**Interviewer:** A tyrosine sits amid the hydrophobic side chains and charged loops of this site on large ribosomal subunit protein eL18, from Candidatus Micrarchaeota.

The target sequence is: MKHEKDNQLLRSLIGDLLKTEKPLWIKVAYELSKPRRKRIEVNLSKIDAFANDDETILVPGKVLGSGNVSKKVTVAAFSFSESAKQLISMAGGKAMTIESLRKTNPEGKGVTIIK

The starting minibinder, 71 residues long, is: QSERERLRRLIYMLLEFFGEDLNERERRALKKVADKLADMSIEEFVDTIMEIQEALDKGEEAFIEKLRSLQ

Modelled complex:
Amino acid sequence: MKHEKDNQLLRSLIGDLLKTEKPLWIKVAYELSKPRRKRIEVNLSKIDAFANDDETILVPGKVLGSGNVSKKVTVAAFSFSESAKQLISMAGGKAMTIESLRKTNPEGKGVTIIK
Amino acid sequence: QSERERLRRLIYMLLEFFGEDLNERERRALKKVADKLADMSIEEFVDTIMEIQEALDKGEEAFIEKLRSLQ
């Protein structure tokens, strides 16, 4: 990453996740620590294909707005394209940060990782 | 008291996930530096693991040379 603000946010998030006691969050930290060319980018179409309505999805990377989503899902990710946020909201779901999900669901129960 | 030991345990959990992506030679090299990695502050560890991931991406020899530099 060339933007120092994004790099600082990523390092801080990884550190916070490592301070948890939960394997889910450690796994997320591991995926986020990967080099730039292996960073996770997931299109909404993949989320729509794999998720169930009302499911909570975690993408340890960026969610892209290519494709469509018809399911009502809560998606947590490191970042979203603006179109991804809009499409998730239009389907009745929620887009949120990984940090926000961790604070409200510290055990990670019911969270499915898509990468 | 135990906060440092708890942090070491959590770092070892991450290293176990990392090990799933490694061959046997790479795993052995990681084991040799695991205690040093686990003794780092969180901030040092985050930077170091990201550098190690970059080295792995370059190939097995780059990965092993990076780990050797940490010993």

How do they meet?

**Designer:** Binder helix 1 lies against that tyrosine, target Tyr30, and against target Leu18, Glu21 and Ile26. Helix 3 runs from target Lys19 past Arg11 and Ser33 to a basic loop ending at Lys38. All structures and binding outcomes here are computed, and none has been measured.

**Interviewer:** How would binding shift if the binder took on Gln53 to Pro?

**Designer:** It is predicted to weaken greatly against the baseline, meaning the best design so far. Gln53, in helix 3, hydrogen-bonds to target Ser33 and rests against Lys34. With proline, no reliable binding arrangement emerges. Proline cannot make that side-chain bond, and it probably distorts the helix too.

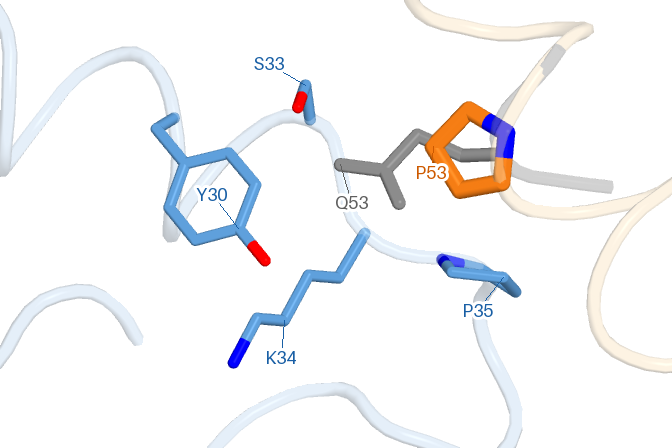
Binder Gln53 to Pro, with the old side chain gray, the new one orange, and target Tyr30, Ser33, Lys34 and Pro35 blue. These views use one predicted model apiece and draw its polar contacts as dashes; the text goes by what most predictions agree on, which may be fewer bonds.

**Interviewer:** After binder Ile42 to Ser, does binding go down?

**Designer:** Yes, predicted binding goes down sharply. Ile42, in helix 3, leans on target Lys19, and the serine variant cannot be placed with confidence. Lysine has a long hydrocarbon stem, which a small polar side chain presumably covers poorly.

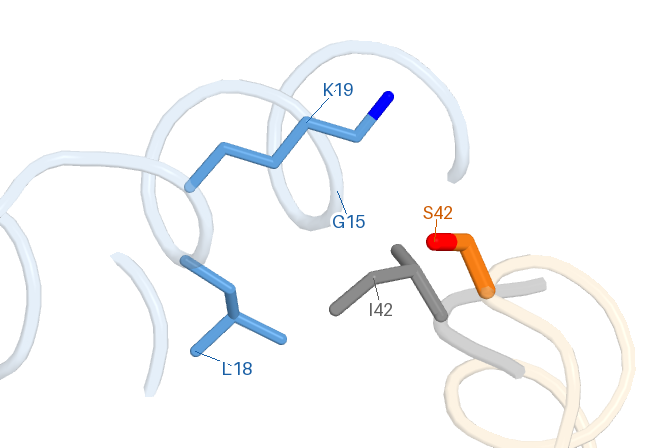
Binder Ile42 to Ser, laid onto the baseline pose beside target Gly15, Leu18 and Lys19.

**Interviewer:** Is binding impaired by binder Phe18 to Trp?

**Designer:** Yes, it is predicted to be impaired. Phe18, in helix 1, sits against target Tyr30. Tryptophan instead reaches target Ser33, Lys34 and Pro35, and the binder shifts. Some new contacts form, but binder Met13 and Phe17 leave target Ile26. The larger ring seems to pull the helix off its hydrophobic footing.

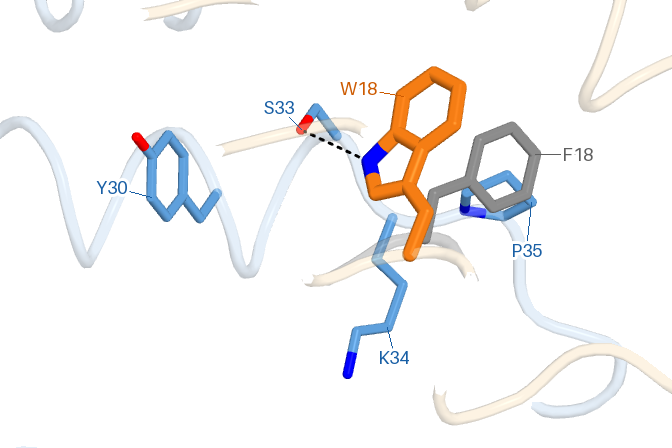
Binder Phe18 to Trp near target Tyr30, Ser33, Lys34 and Pro35, with the old binder laid onto the new pose.

**Interviewer:** I need a binder at least as good as the baseline. Does changing its Arg6 to Leu clear that bar?

**Designer:** No, it is predicted to fall far short. Arg6, in helix 1, forms a salt bridge with target Glu21 and a hydrogen bond to the backbone of target Lys19. Leucine can make neither, and no convincing complex results. This polar edge appears unsuited to a purely hydrophobic side chain.

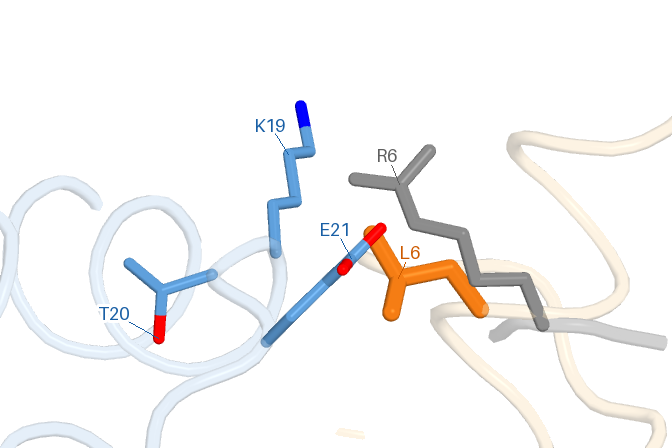
Binder Arg6 to Leu, laid onto the baseline pose beside target Lys19, Thr20 and Glu21.

**Interviewer:** True or false: with Asp57 to Trp, the binder holds the target less tightly than the baseline does.

**Designer:** False; predicted binding is roughly equal. Asp57, in helix 3, forms salt bridges with target Arg37 and Lys38. Tryptophan gives those up but still lies against target Pro35 and Lys38, so its broad surface may make up for the charge. The baseline keeps aspartate.

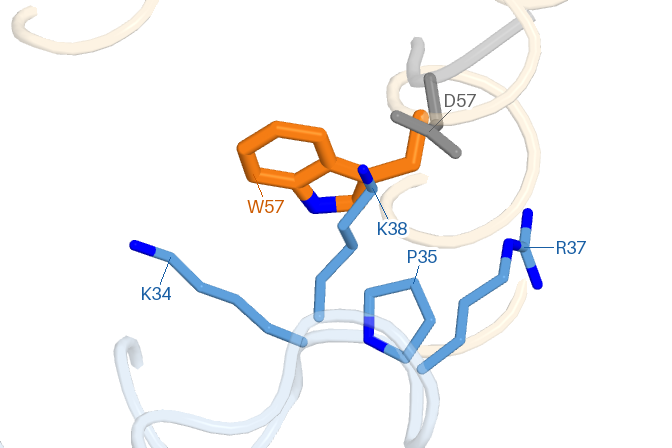
Binder Asp57 to Trp beside target Lys34, Pro35, Arg37 and Lys38.

**Interviewer:** Does binder Met50 to His weaken or strengthen the association?

**Designer:** It weakens the predicted association severely. Met50, in helix 3, fits against target Arg11 and Ser33, whereas histidine leaves the binder's placement uncertain. A flexible, nonpolar chain probably settles there more easily than a rigid, polar ring.

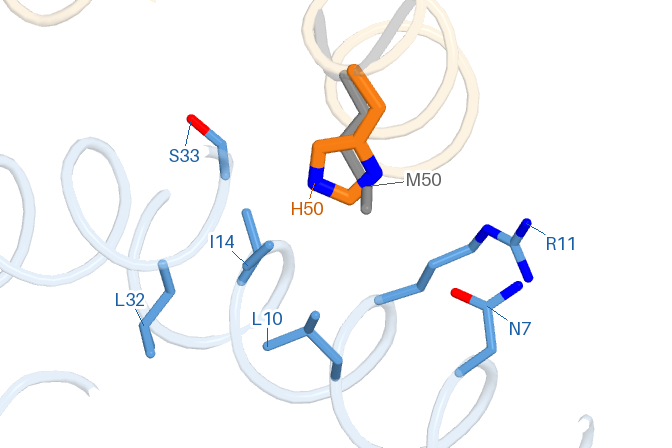
Binder Met50 to His, laid onto the baseline pose near target Arg11, Ile14, Leu32 and Ser33.

**Interviewer:** How would binding shift with binder Leu14 to Asn?

**Designer:** It is expected to weaken greatly. Leu14, in helix 1, touches target Leu18, Ile26 and Tyr30, while asparagine only grazes Tyr30. Being short, polar and a poor helix former, asparagine may both lose the packing and unsettle the helix.

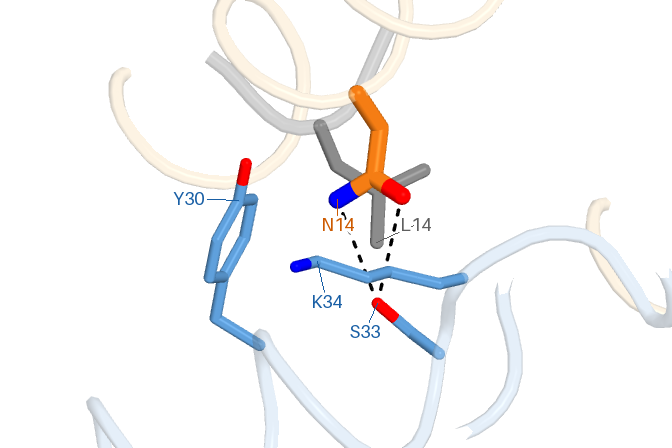
Binder Leu14 to Asn near target Tyr30, Ser33 and Lys34, with the old binder laid onto the new pose.

**Interviewer:** Does binding drop after binder Asp21 to Trp?

**Designer:** Yes, modelled binding drops. Asp21, in helix 1, hydrogen-bonds to target Tyr30. Tryptophan trades that bond for packing against the same residue, and binder Leu14 loses touch with target Leu18. This trial alone cannot separate those losses from the added bulk.

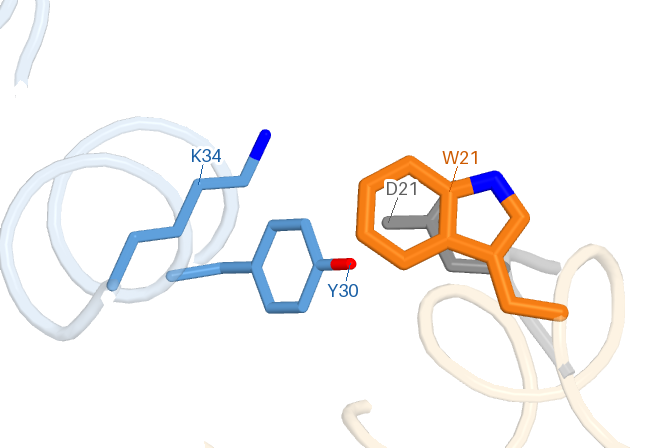
Binder Asp21 to Trp beside target Tyr30 and Lys34.

**Interviewer:** Is binding impaired by binder Asp21 to Asn?

**Designer:** No, it is predicted to be preserved. Asparagine merely brushes target Tyr30, without the hydrogen bond, and binder Leu14 again leaves target Leu18. Since those losses are tolerated here, tryptophan's bulk is the likelier cause of the previous result. Asp21 stays.

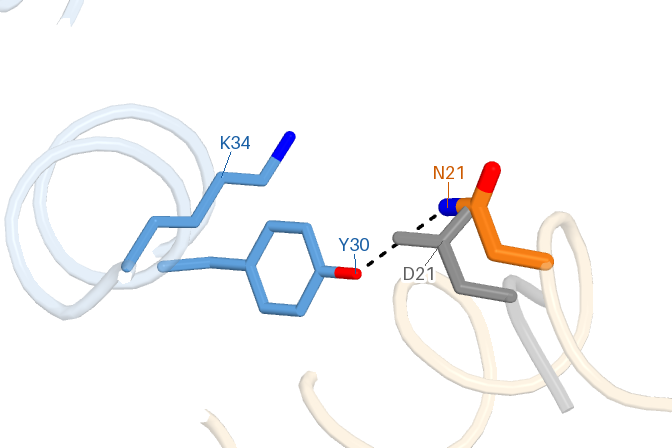
Binder Asp21 to Asn beside target Tyr30 and Lys34.

**Interviewer:** Is a binder with Leu14 to Arg at least as good as the baseline?

**Designer:** Yes, it is predicted to match the baseline, though it does not replace it. Arginine finds no steady partner, the binder shifts, binder Arg6 loses target Glu21, and binder Phe17 loses target Lys27. The contacts don't explain the tie. Arginine suits helices better than asparagine does, which may be why they fare differently.

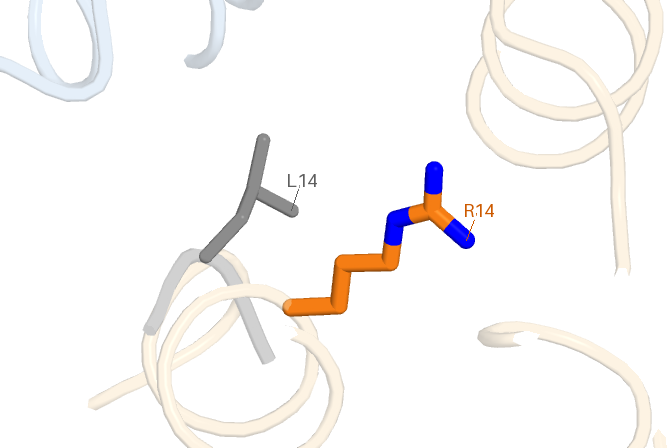
Binder Leu14 to Arg, with the old binder laid onto the new pose and no target residue close enough to draw.

**Interviewer:** True or false: binder Ile42 to Lys gives looser binding than the baseline.

**Designer:** True, computed binding is looser. Lysine still touches target Lys19, as isoleucine does, but brings like charges together. The penalty is smaller than with serine, which suggests that its long stem preserves useful packing while its charge works against it.

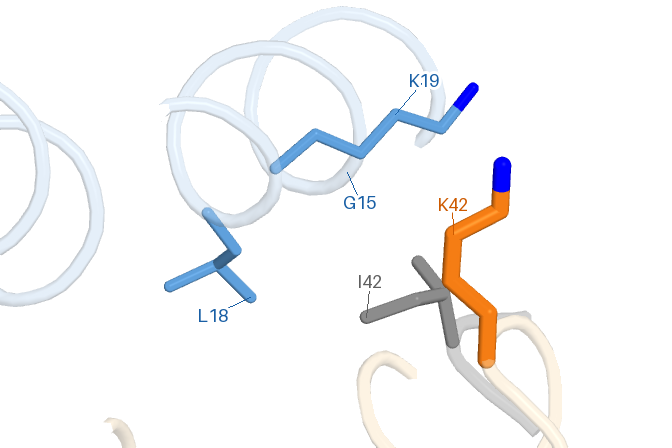
Binder Ile42 to Lys beside target Gly15, Leu18 and Lys19.

**Interviewer:** Does binder Gln53 to Lys weaken or strengthen the association?

**Designer:** It greatly weakens the modelled association. Glutamine's hydrogen bond to target Ser33 and contact with Lys34 give way to an unresolved complex. Lysine is comfortable in helices, so its failure alongside proline suggests that the neutral amide itself matters. Positive charge near the target's basic loop may add to the cost.

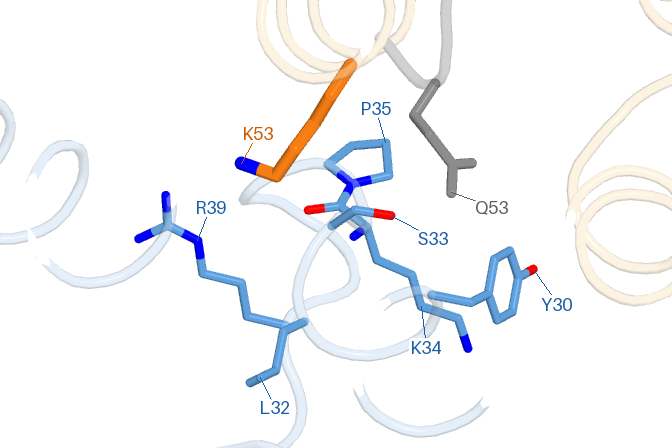
Binder Gln53 to Lys near target Tyr30, Ser33, Lys34, Pro35 and Arg39.

**Interviewer:** How would binding shift if the binder took on Phe18 to Val?

**Designer:** It is predicted to strengthen, and this variant becomes the baseline. Valine keeps the contact with target Tyr30, although binder Leu14 slips away from target Leu18. With tryptophan worse and valine better than phenylalanine, I infer that a compact hydrophobic side chain lets helix 1 sit more comfortably against the tyrosine.

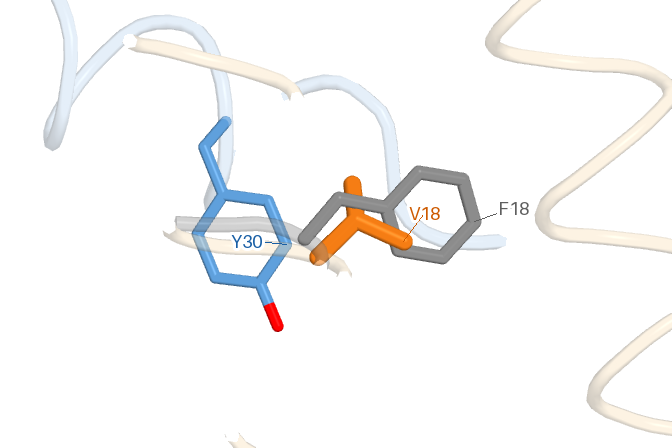
Binder Phe18 to Val beside target Tyr30.

**Interviewer:** With that carried forward, does binding go down after binder Leu10 to Ala?

**Designer:** No, predicted binding goes up, so Ala10 joins Val18 in the baseline. Before this substitution, Leu10 in helix 1 touches target Lys19, Thr20, Glu21 and Ile26. Alanine nestles against target Leu18 and Glu21, and binder Asp57 gains packing against target Arg37. A methyl group may permit a closer fit, and alanine also favors helices.

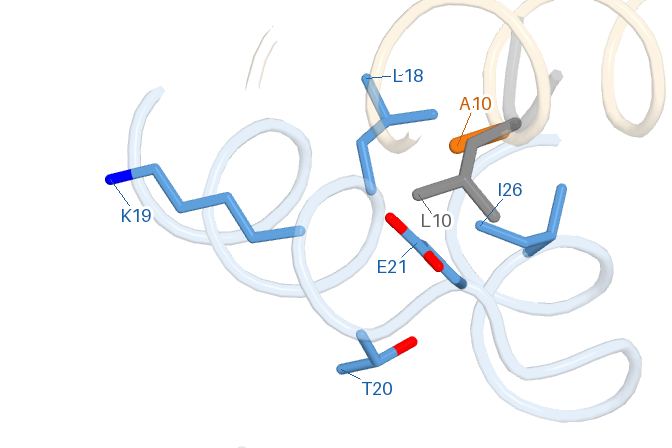
Binder Leu10 to Ala among target Leu18, Lys19, Thr20, Glu21 and Ile26.

**Interviewer:** Is binding impaired by binder Phe17 to Pro?

**Designer:** Yes, the predicted impairment is large. Phe17, in helix 1, spans target Ile26, Lys27 and Tyr30. Proline reaches only Tyr30, and binder Asp57 no longer presses against target Arg37. Lost hydrophobic coverage and a disturbed helix probably both contribute.

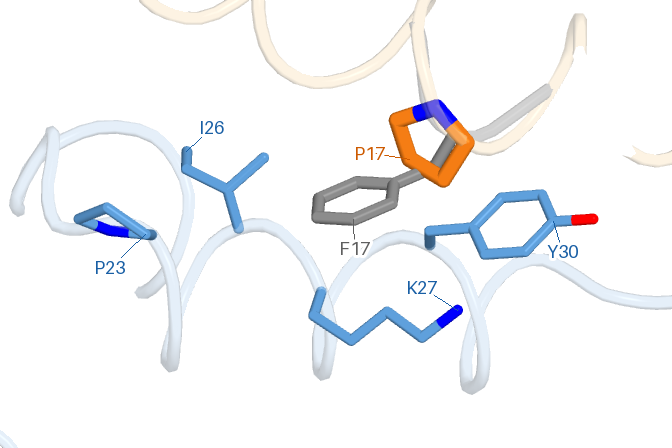
Binder Phe17 to Pro beside target Pro23, Ile26, Lys27 and Tyr30.

**Interviewer:** Taking the baseline as the bar, does binder Ile49 to Asn clear it?

**Designer:** It matches it in the predictions, and isoleucine stays. Ile49, in helix 3, scarcely reaches target Ser33. Asparagine hydrogen-bonds to that serine, but binder Gln53 loses its own bond there and its contact with target Lys34. This looks like an exchange of partners with no net gain.

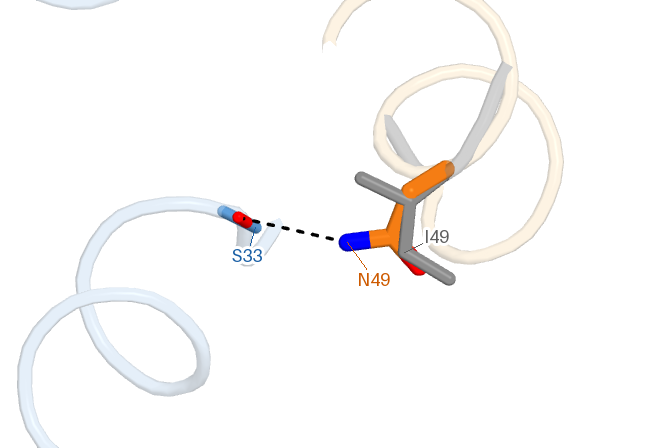
Binder Ile49 to Asn beside target Ser33.

**Interviewer:** True or false: with Asp57 to Leu, the binder holds less tightly than the baseline.

**Designer:** False; expected binding is about equal, and aspartate remains. Leucine keeps the packing against target Pro35, Arg37 and Lys38 without the salt bridges. As with tryptophan, the basic loop does not seem to require an acidic partner here.

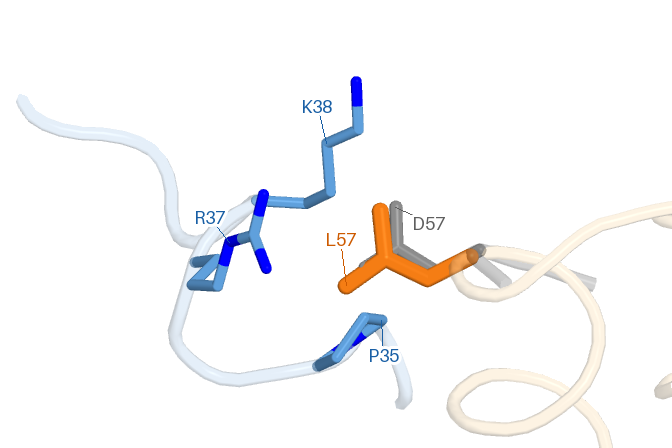
Binder Asp57 to Leu beside target Pro35, Arg37 and Lys38.

**Interviewer:** Does binder Phe17 to Ile weaken or strengthen the association?

**Designer:** It is predicted to do neither, so Phe17 stays. Isoleucine covers the same target residues, Ile26, Lys27 and Tyr30, though binder Arg6 loses its salt bridge to target Glu21. Set beside proline, this suggests that hydrophobic reach on an intact helix matters more than an aromatic ring.

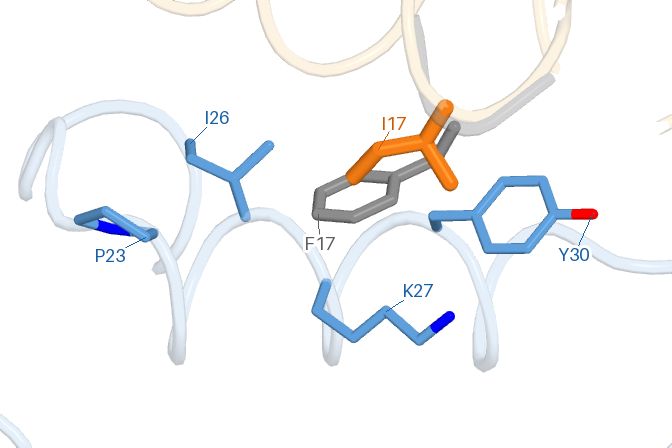
Binder Phe17 to Ile beside target Pro23, Ile26, Lys27 and Tyr30.

**Interviewer:** How would binding shift with binder Arg6 to Lys?

**Designer:** It is not expected to shift appreciably, and arginine is retained. In this baseline, Arg6 lies against target Glu21 and forms a salt bridge with it; lysine keeps only the packing. Given the leucine result, a long, positive side chain seems to matter more than that particular bridge.

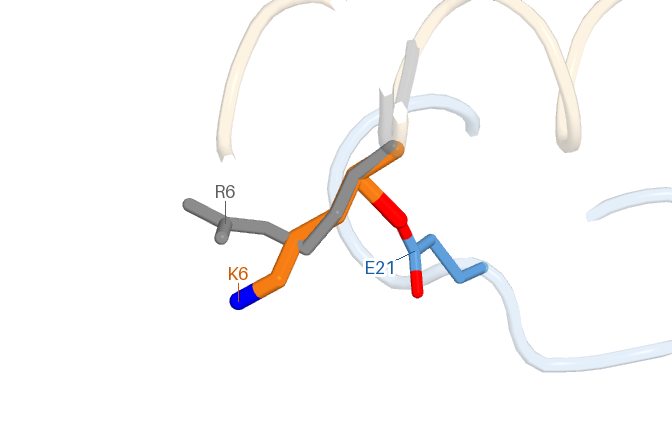
Binder Arg6 to Lys beside target Glu21.

**Interviewer:** Which design comes out best overall?

**Designer:** The binder carrying Phe18 to Val and Leu10 to Ala. Its predicted binding is far better than that of the starting design, and its interface is modelled with confidence.

Its sequence is: QSERERLRRAIYMLLEFVGEDLNERERRALKKVADKLADMSIEEFVDTIMEIQEALDKGEEAFIEKLRSLQ

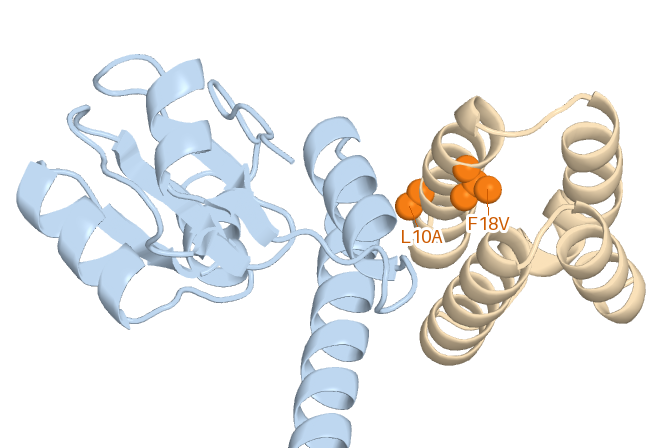
The final complex, with the target pale blue, the binder pale orange, and binder Ala10 and Val18 as orange spheres.

**Interviewer:** What does this target want from a binder?

**Designer:** On helix 1, the predictions favor a hydrophobic face of the right size: small at position 10 by target Leu18, compact at 18 by target Tyr30, and larger at 17 across target Ile26, Lys27 and Tyr30. They also favor arginine or lysine at binder position 6, facing target Glu21.

On helix 3, they favor isoleucine at 42 against target Lys19, methionine at 50 by target Arg11, and glutamine at 53 by target Ser33. Binder Met13, Phe45 and Val46 add packing, and binder Arg9 and Asp47 add salt bridges, but no trial substitutes them. Binder position 57 accepts acidic or hydrophobic side chains.

Within the binder, the predictions argue against proline in the contact helices, tryptophan at 18 or 21, lysine at 42 or 53 near the target's positive charges, and leucine at 6. They also disfavor polar replacements such as asparagine at 14, serine at 42 and histidine at 50.